The chemical problem at this site is how to cover a stretch of strands rich in nonpolar side chains while accommodating the polar and charged loops around it. The target is proteasome assembly chaperone 4 from Galerucinae, possibly a single domain of it, and the binder is a nanobody. All structures and binding effects described here are computed predictions and have not been measured.

Target sequence: MTKTSGEQHIEYVPSKLLTNIFQLDVLERKITCQVIKMKDSVIIYVNENDTPEFNNLALAMKDRYSSEPISTVLVGDFNEDFSKNTTSKLCKKLNKVVFLSCNVSQDRLLMPLLEKQIYEKIKSSPDMF

Starting nanobody: QVQLVESGGGSVQAGGSLRLSCAASGQTSSILLYGWFRQAPGKEREGVAALLVVVGQTYYADSVKGRFTVSLDNAKNTVYLQMNSLKPEDTALYYCAAVRKLGGGGGYPGAELYWGQGTQVTVSA

Folding the sequences together gives this model.
Amino acid sequence: MTKTSGEQHIEYVPSKLLTNIFQLDVLERKITCQVIKMKDSVIIYVNENDTPEFNNLALAMKDRYSSEPISTVLVGDFNEDFSKNTTSKLCKKLNKVVFLSCNVSQDRLLMPLLEKQIYEKIKSSPDMF
Amino acid sequence: QVQLVESGGGSVQAGGSLRLSCAASGQTSSILLYGWFRQAPGKEREGVAALLVVVGQTYYADSVKGRFTVSLDNAKNTVYLQMNSLKPEDTALYYCAAVRKLGGGGGYPGAELYWGQGTQVTVSA
């Protein structure tokens, strides 16, 4: 049984979609990750606030002709290079189409640590992705 | 293959409204996301709105939030962009885009990004 806080998106989620929620503590900040797992794709929301913000969205996907994923920002212009790079790394790690919405105040020290903790979560709990 | 055809562009005075339409045809059942992008003269193309089909979640650039609304009519495979309170800065060529999931044969799932031809929006002071 899946429960989602806020209930903002429940009405359109098919019964076969998996939604996983976990929290990370990074530099004394509480960051909530919400993962919507699908067969060959995943949606990852990363938020610091109790109410999710939907200010940006990045995409990464397999390139037919290269081992490096293609990545792009679909919406938003906040810290564009970081969002593209992180999404591309996640696509390569997960071997899936990745939609990443990372809505955390940008901090040069925070973002690499956050990325590392997401990687450790993928490693320890791969079934969540 | 997916084809995207935009319509609804035109000229309007500041404060006015326009509704863009994007009719999708072809292999539309595998579309993961529809998006609206724009390109003003001398600027790079930027995303302004997107809709993730499976979950229905919408995303907006800060510059249009509260003024633009993206929506999808699944029965018609048509995505809309309602643009209210238009400003001269919204003047651009607006493109519909779609991300379609490819089959996962061989263990490497992928996707393709499709673009429409664009429809011009001009907002005069």

Residues are numbered sequentially along each chain, without an antibody numbering scheme. Each round makes an edit to the parent sequence, the best design up to that point.

## Round 1: A111L

For A111L, the predicted change in affinity is a large decline from the parent sequence. Binder A111, in CDR3, rests against target M61, whereas the leucine variant cannot be placed reliably on the target. The spot may have too little room for a branched side chain, so alanine stays.

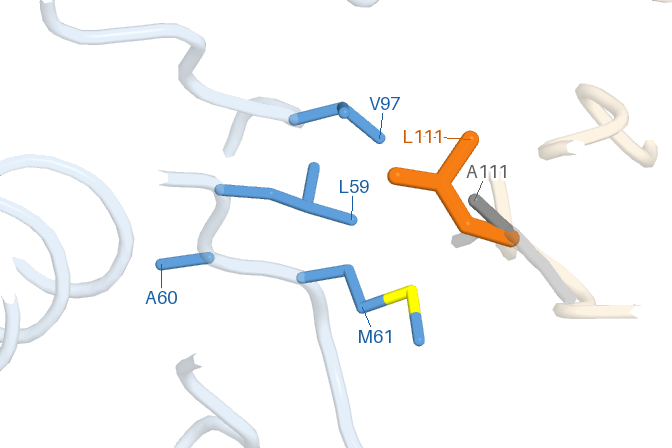
A111L laid onto the parent's pose near target L59, A60, M61 and V97, with the old side chain gray, the new one orange and target residues blue. The close-ups each come from a single predicted structure, whose polar contacts are dashed; only those that persist from model to model count as bonds in the text.

## Round 2: Y59R

Relative to the parent sequence, Y59R makes the modelled interaction weaker. Binder Y59, in CDR2, hydrogen-bonds to target Y45 and lies against target F54, N56, L57 and V75. The arginine variant has no dependable binding geometry, plausibly because a charge is costly among these mostly nonpolar neighbours. The edit is dropped.

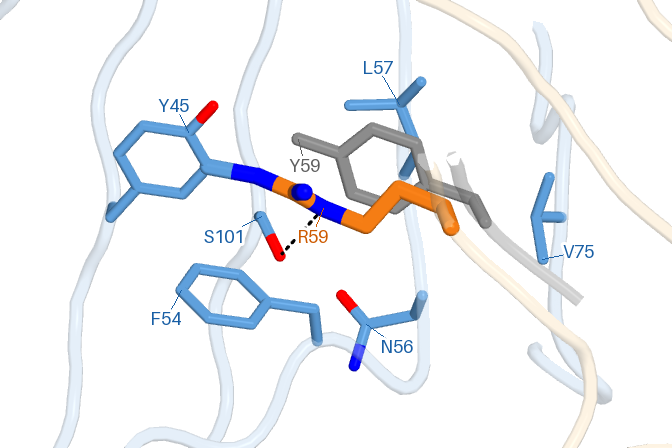
Y59R with target Y45, F54, N56, L57, V75 and S101.

## Round 3: L113G

Should L113G be made, recognition of the target is expected to deteriorate. Binder L113, in CDR3, only grazes target M61, yet removing its side chain leaves the pose uncertain. So light a contact hardly explains the loss, and glycine may instead make the loop too flexible. The parent is unchanged.

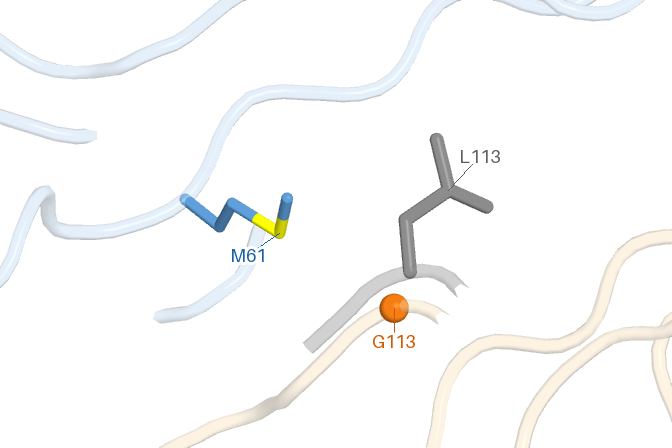
L113G laid onto the parent's pose beside target M61.

## Round 4: L52G

Variant L52G has far lower predicted affinity than the parent sequence. Binder L52, in CDR2, sits against I43, L57 and F99 on the target's strands. Glycine offers nothing to cover this hydrophobic cluster, which probably explains why no convincing complex emerges. Leucine is retained.

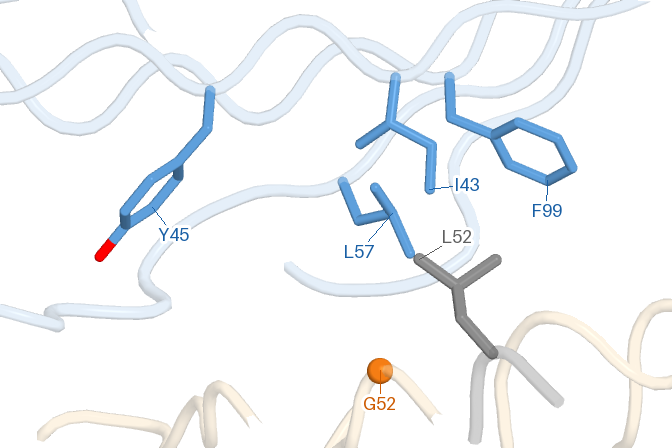
L52G with target I43, Y45, L57 and F99.

## Round 5: Y59D

Against the parent sequence, Y59D likely loses on predicted binding by a wide margin. The tyrosine ring that meets target F54, L57 and V75 gives way to a short carboxylate, and the variant has no trustworthy pose. Since arginine also fares poorly, the position seems to disfavour charge of either sign. Tyrosine stays.

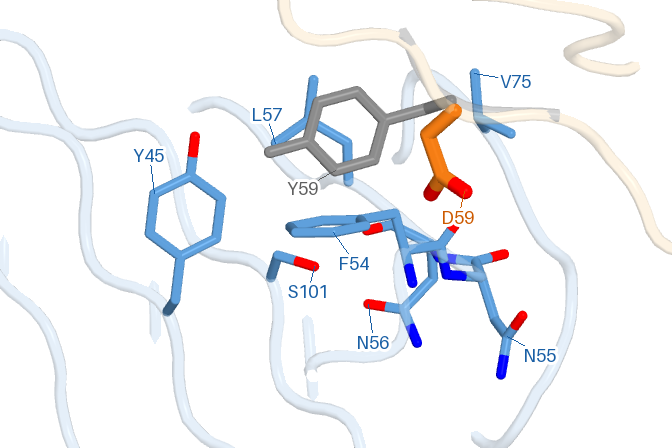
Y59D laid onto the parent's pose among target Y45, F54, N55, N56, L57, V75 and S101.

## Round 6: V54G

For V54G, computed affinity declines from that of the parent sequence. Binder V54, in CDR2, touches L17 and M38 in the target's loops, while the glycine variant's placement is unresolved. Even this small hydrophobic contact appears to matter, although added backbone freedom could also contribute. Valine is kept.

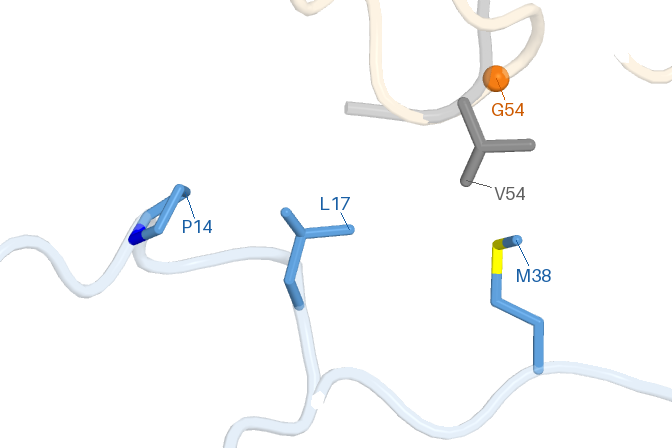
V54G with target P14, L17 and M38.

## Round 7: L113M

Relative to the parent sequence, L113M makes the predicted interaction much stronger. Leucine brushes target M61, whereas methionine brushes target L74, and the hydrogen bond from binder Y59 to target Y45 disappears. These contacts do not account for so large a gain, though a flexible, unbranched side chain may settle more easily against the nonpolar surface. L113M enters the parent sequence.

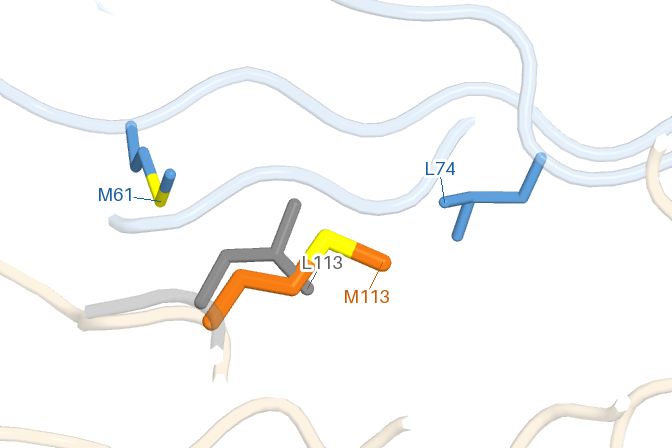
L113M with target M61 and L74.

## Round 8: L33E

Should L33E be made, recognition is predicted to improve. At this CDR1 position, glutamate lies against target L74 and F99 just as leucine does, presumably through its methylene groups.

The differences arise elsewhere. Binder Y60 gains a backbone-to-backbone hydrogen bond with target F54, binder D62 replaces binder K65 as the hydrogen-bond partner of target N55, and binder M113 now rests against target L74. Binder P109 loses contact with target N95. The benefit may therefore come from a small reseating of the nanobody. L33E is carried forward with L113M.

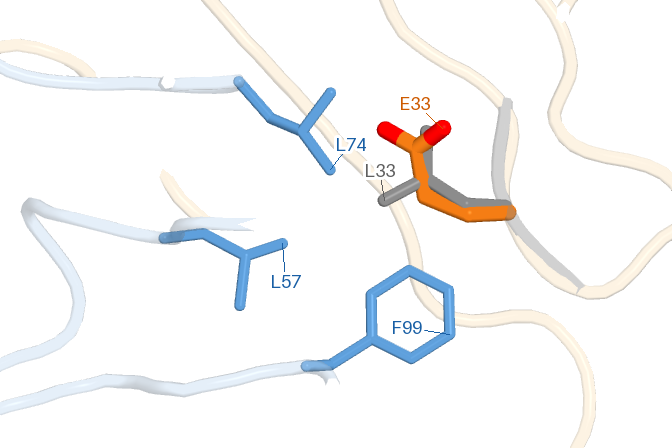
L33E with target L57, L74 and F99.

## Round 9: P109L

Variant P109L is similar to the parent sequence in computed affinity. Binder P109, in CDR3, contacts target D40, whereas leucine only skims target K62. Binder Y108 gains a hydrogen bond to the backbone of target K62 and a contact with target K96, and binder D62 lies closer against target N55. Gains and losses apparently balance, and proline remains.

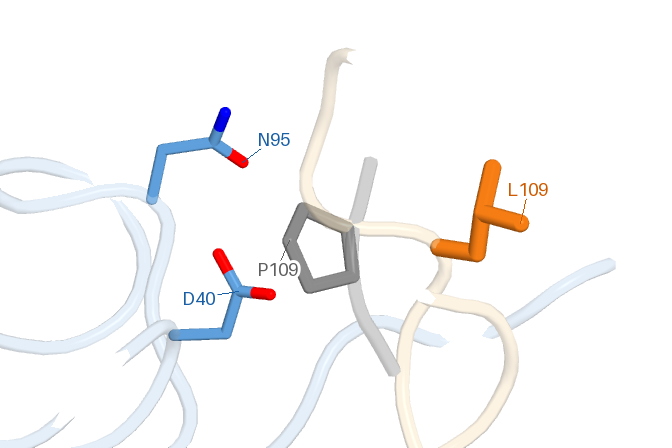
P109L with target D40 and N95.

## Round 10: Y59L

Against the parent sequence, Y59L likely ties on predicted binding. In the current parent, binder Y59 again hydrogen-bonds to target Y45 and also leans on it. Leucine gives up both interactions but keeps target F54, L57 and V75.

Binder G47 gains a backbone-to-backbone hydrogen bond with target G76, while binder Q57 and D62 gain contacts with target Y45 and N55, respectively. The tie suggests that nonpolar coverage matters more here than the hydroxyl. The edit is not adopted.

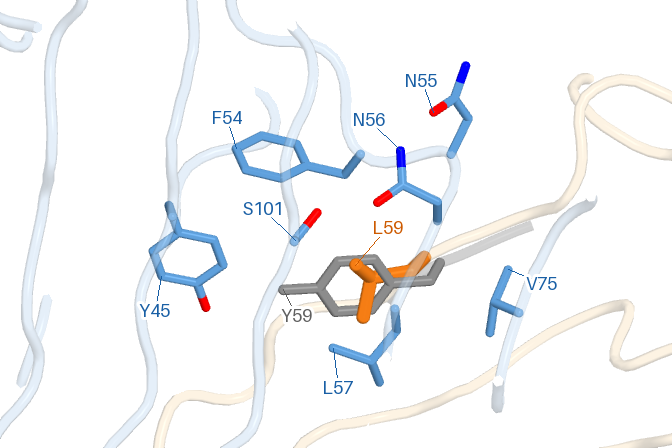
Y59L with target Y45, F54, N55, N56, L57, V75 and S101.

## Round 11: L52F

For L52F, predicted affinity falls steeply from that of the parent sequence. Phenylalanine reaches the same target I43, L57 and F99 as leucine, but binder E33 loses target L74, binder V54 loses target M38, and binder V55 loses target I43. The larger ring probably props neighbouring residues away from the surface. Together with the glycine result, this points to a narrow size preference, and leucine stays.

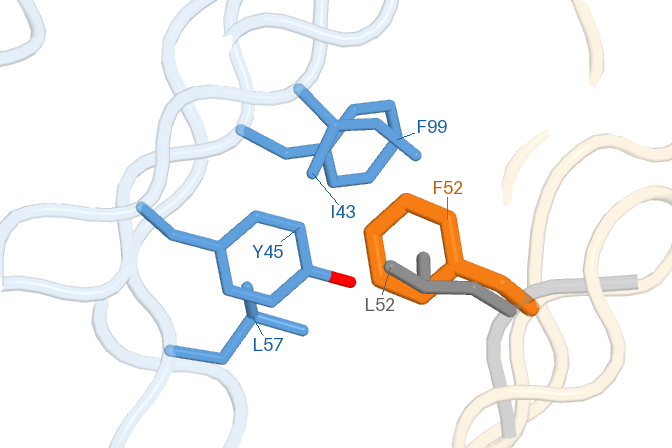
L52F with target I43, Y45, L57 and F99.

## Round 12: Y59F

Relative to the parent sequence, Y59F makes the modelled interaction stronger. Without the hydroxyl, the ring leaves target Y45, keeps target F54, L57 and V75, and reaches target S101. The backbone hydrogen bond between binder G47 and target G76 forms, while binder L52 loses target L57.

That backbone bond also appears with Y59L, which only ties, so it is unlikely to explain the gain alone. Phenylalanine may fill the site better than leucine while avoiding the cost of burying a hydroxyl. Y59F joins L33E+L113M in the parent sequence.

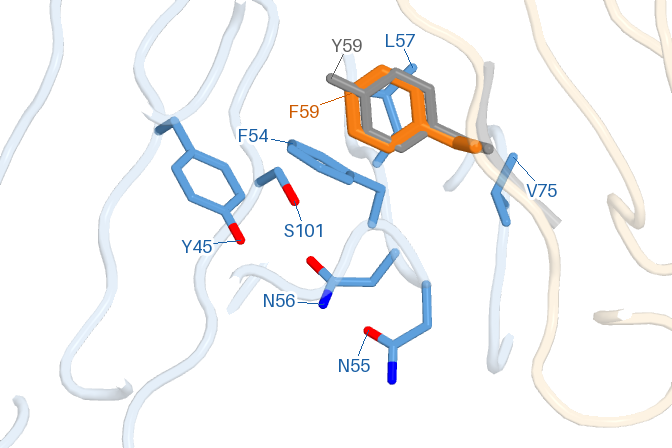
Y59F with target Y45, F54, N55, N56, L57, V75 and S101.

## Round 13: F59K

Should F59K be made, recognition is expected to deteriorate sharply. Binder F59 covers target F54, L57, V75 and S101, but the lysine variant finds no reliable placement. As with arginine and aspartate, the likely cause is a charge brought into a largely hydrophobic patch. Phenylalanine is retained.

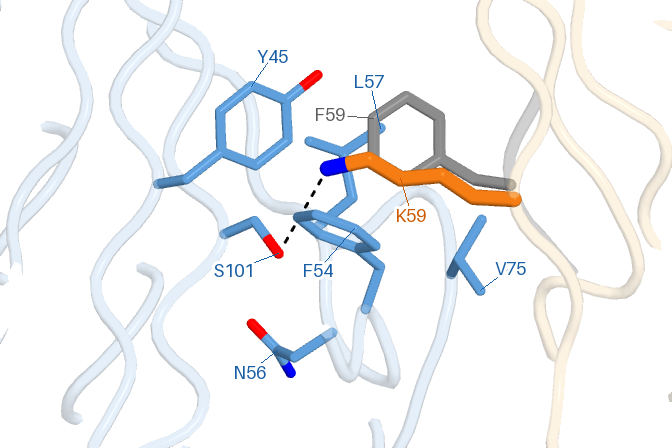
F59K with target Y45, F54, N56, L57, V75 and S101.

## Round 14: E33Y

Variant E33Y has about the same predicted affinity as the parent sequence. Tyrosine meets target L74 and F99, as glutamate does. Binder L52 regains target L57 and binder Y108 reaches target R64, but binder G47 loses its bond to target G76 and binder M113 loses its firm contact with target L74. A negative charge thus seems unnecessary at this position, although glutamate stays.

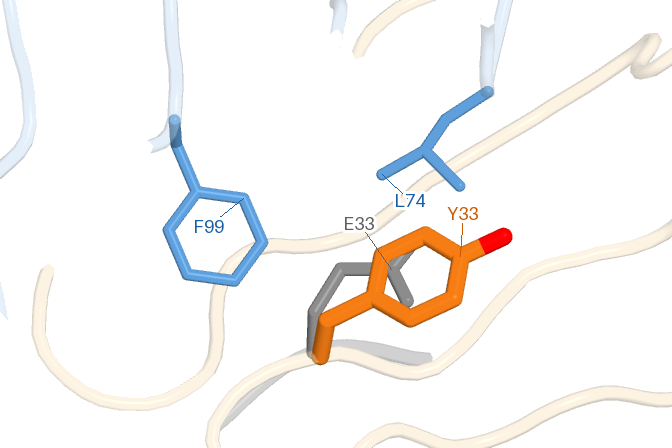
E33Y with target L74 and F99.

## Round 15: T58K

Against the parent sequence, T58K likely ties on computed binding. Threonine and lysine at this CDR2 position both make only marginal contact with target F54. The side chain probably faces solvent, where a charge costs little, in contrast to neighbouring binder position 59. The edit is not kept.

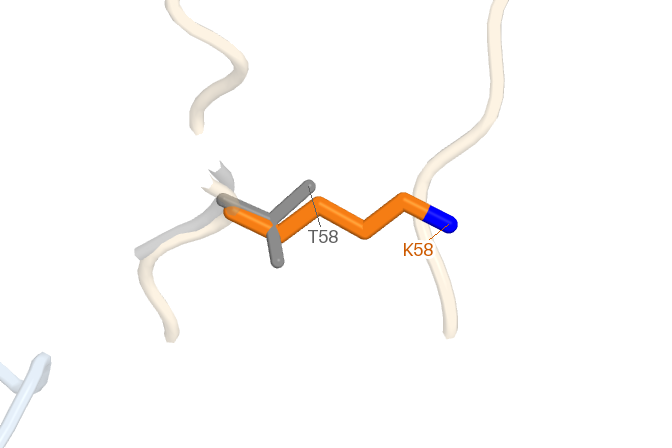
T58K, with no target residue close enough to be drawn.

## Round 16: G110L

For G110L, predicted affinity shows no real departure from the parent sequence. Binder G110, in CDR3, lightly touches target K62 and V97, while leucine lies more fully against target K62 alone. Contact with a flexible, charged loop residue may bury too little nonpolar surface to help. Glycine remains.

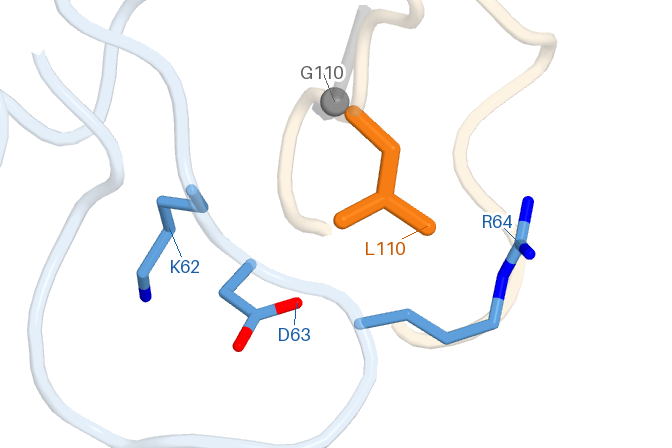
G110L with target K62, D63 and R64.

## Round 17: P109L

Relative to the parent sequence, which now carries F59, P109L makes the modelled interaction neither stronger nor weaker. Leucine again trades proline's contact with target D40 for a glancing one with target K62, and this time binder L32 gains target V97. A tie in both backgrounds suggests a tolerant position, and the parent is unchanged.

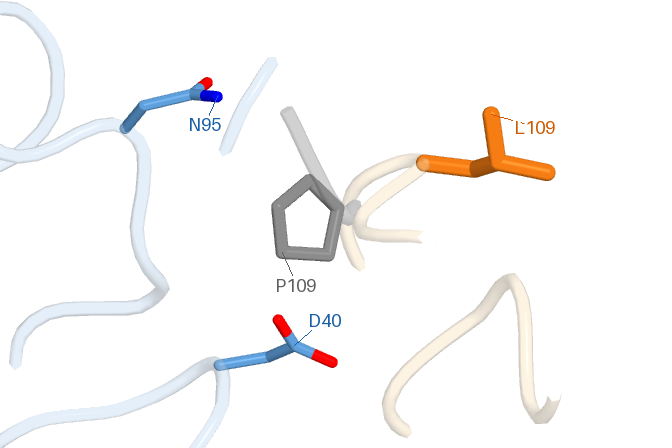
P109L with target D40 and N95.

## The resulting design

The best design overall is L33E+Y59F+L113M. It is predicted to bind far better than the starting nanobody, and its interface is modelled with confidence.

Final sequence: QVQLVESGGGSVQAGGSLRLSCAASGQTSSILEYGWFRQAPGKEREGVAALLVVVGQTFYADSVKGRFTVSLDNAKNTVYLQMNSLKPEDTALYYCAAVRKLGGGGGYPGAEMYWGQGTQVTVSA

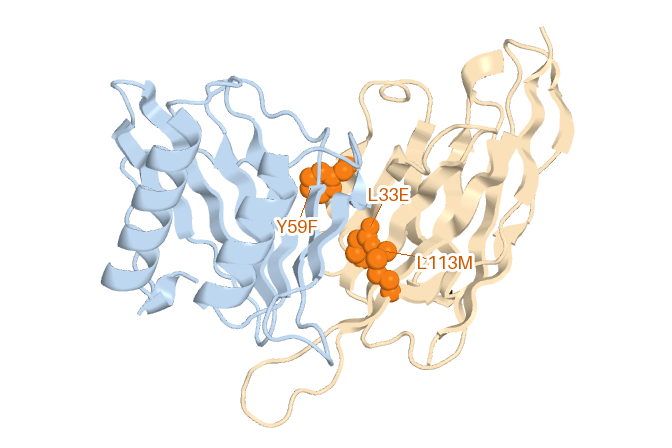
The whole final complex, with the target pale blue, the binder pale orange and the side chains that differ from the start as orange spheres.

## What the target wants

The predictions favour closely fitted nonpolar side chains in CDR2. Binder position 59 does best with phenylalanine against target F54, L57, V75 and S101, with tyrosine and leucine behind it. Binder position 52 prefers leucine against target I43 and F99, and binder V54 supplies a small hydrophobic contact with target L17 and M38. In CDR3, the models favour methionine at 113, against target L59 and L74, and the small alanine at 111, against target M61 and V97. Binder position 33, over target L74 and F99, suits glutamate or tyrosine about equally.

Polar contacts complete the modelled interface, although no edit tests them directly. Binder G47, Y60 and Y108 make backbone hydrogen bonds with target G76, F54 and K62, respectively. Binder D62 hydrogen-bonds to target N55, and binder K101 forms a salt bridge with target D40.

The edits tried at binder positions 58, 109 and 110 make little predicted difference. The predictions argue against charge at binder position 59, glycine at 52, 54 or 113, and extra bulk at 52 or 111.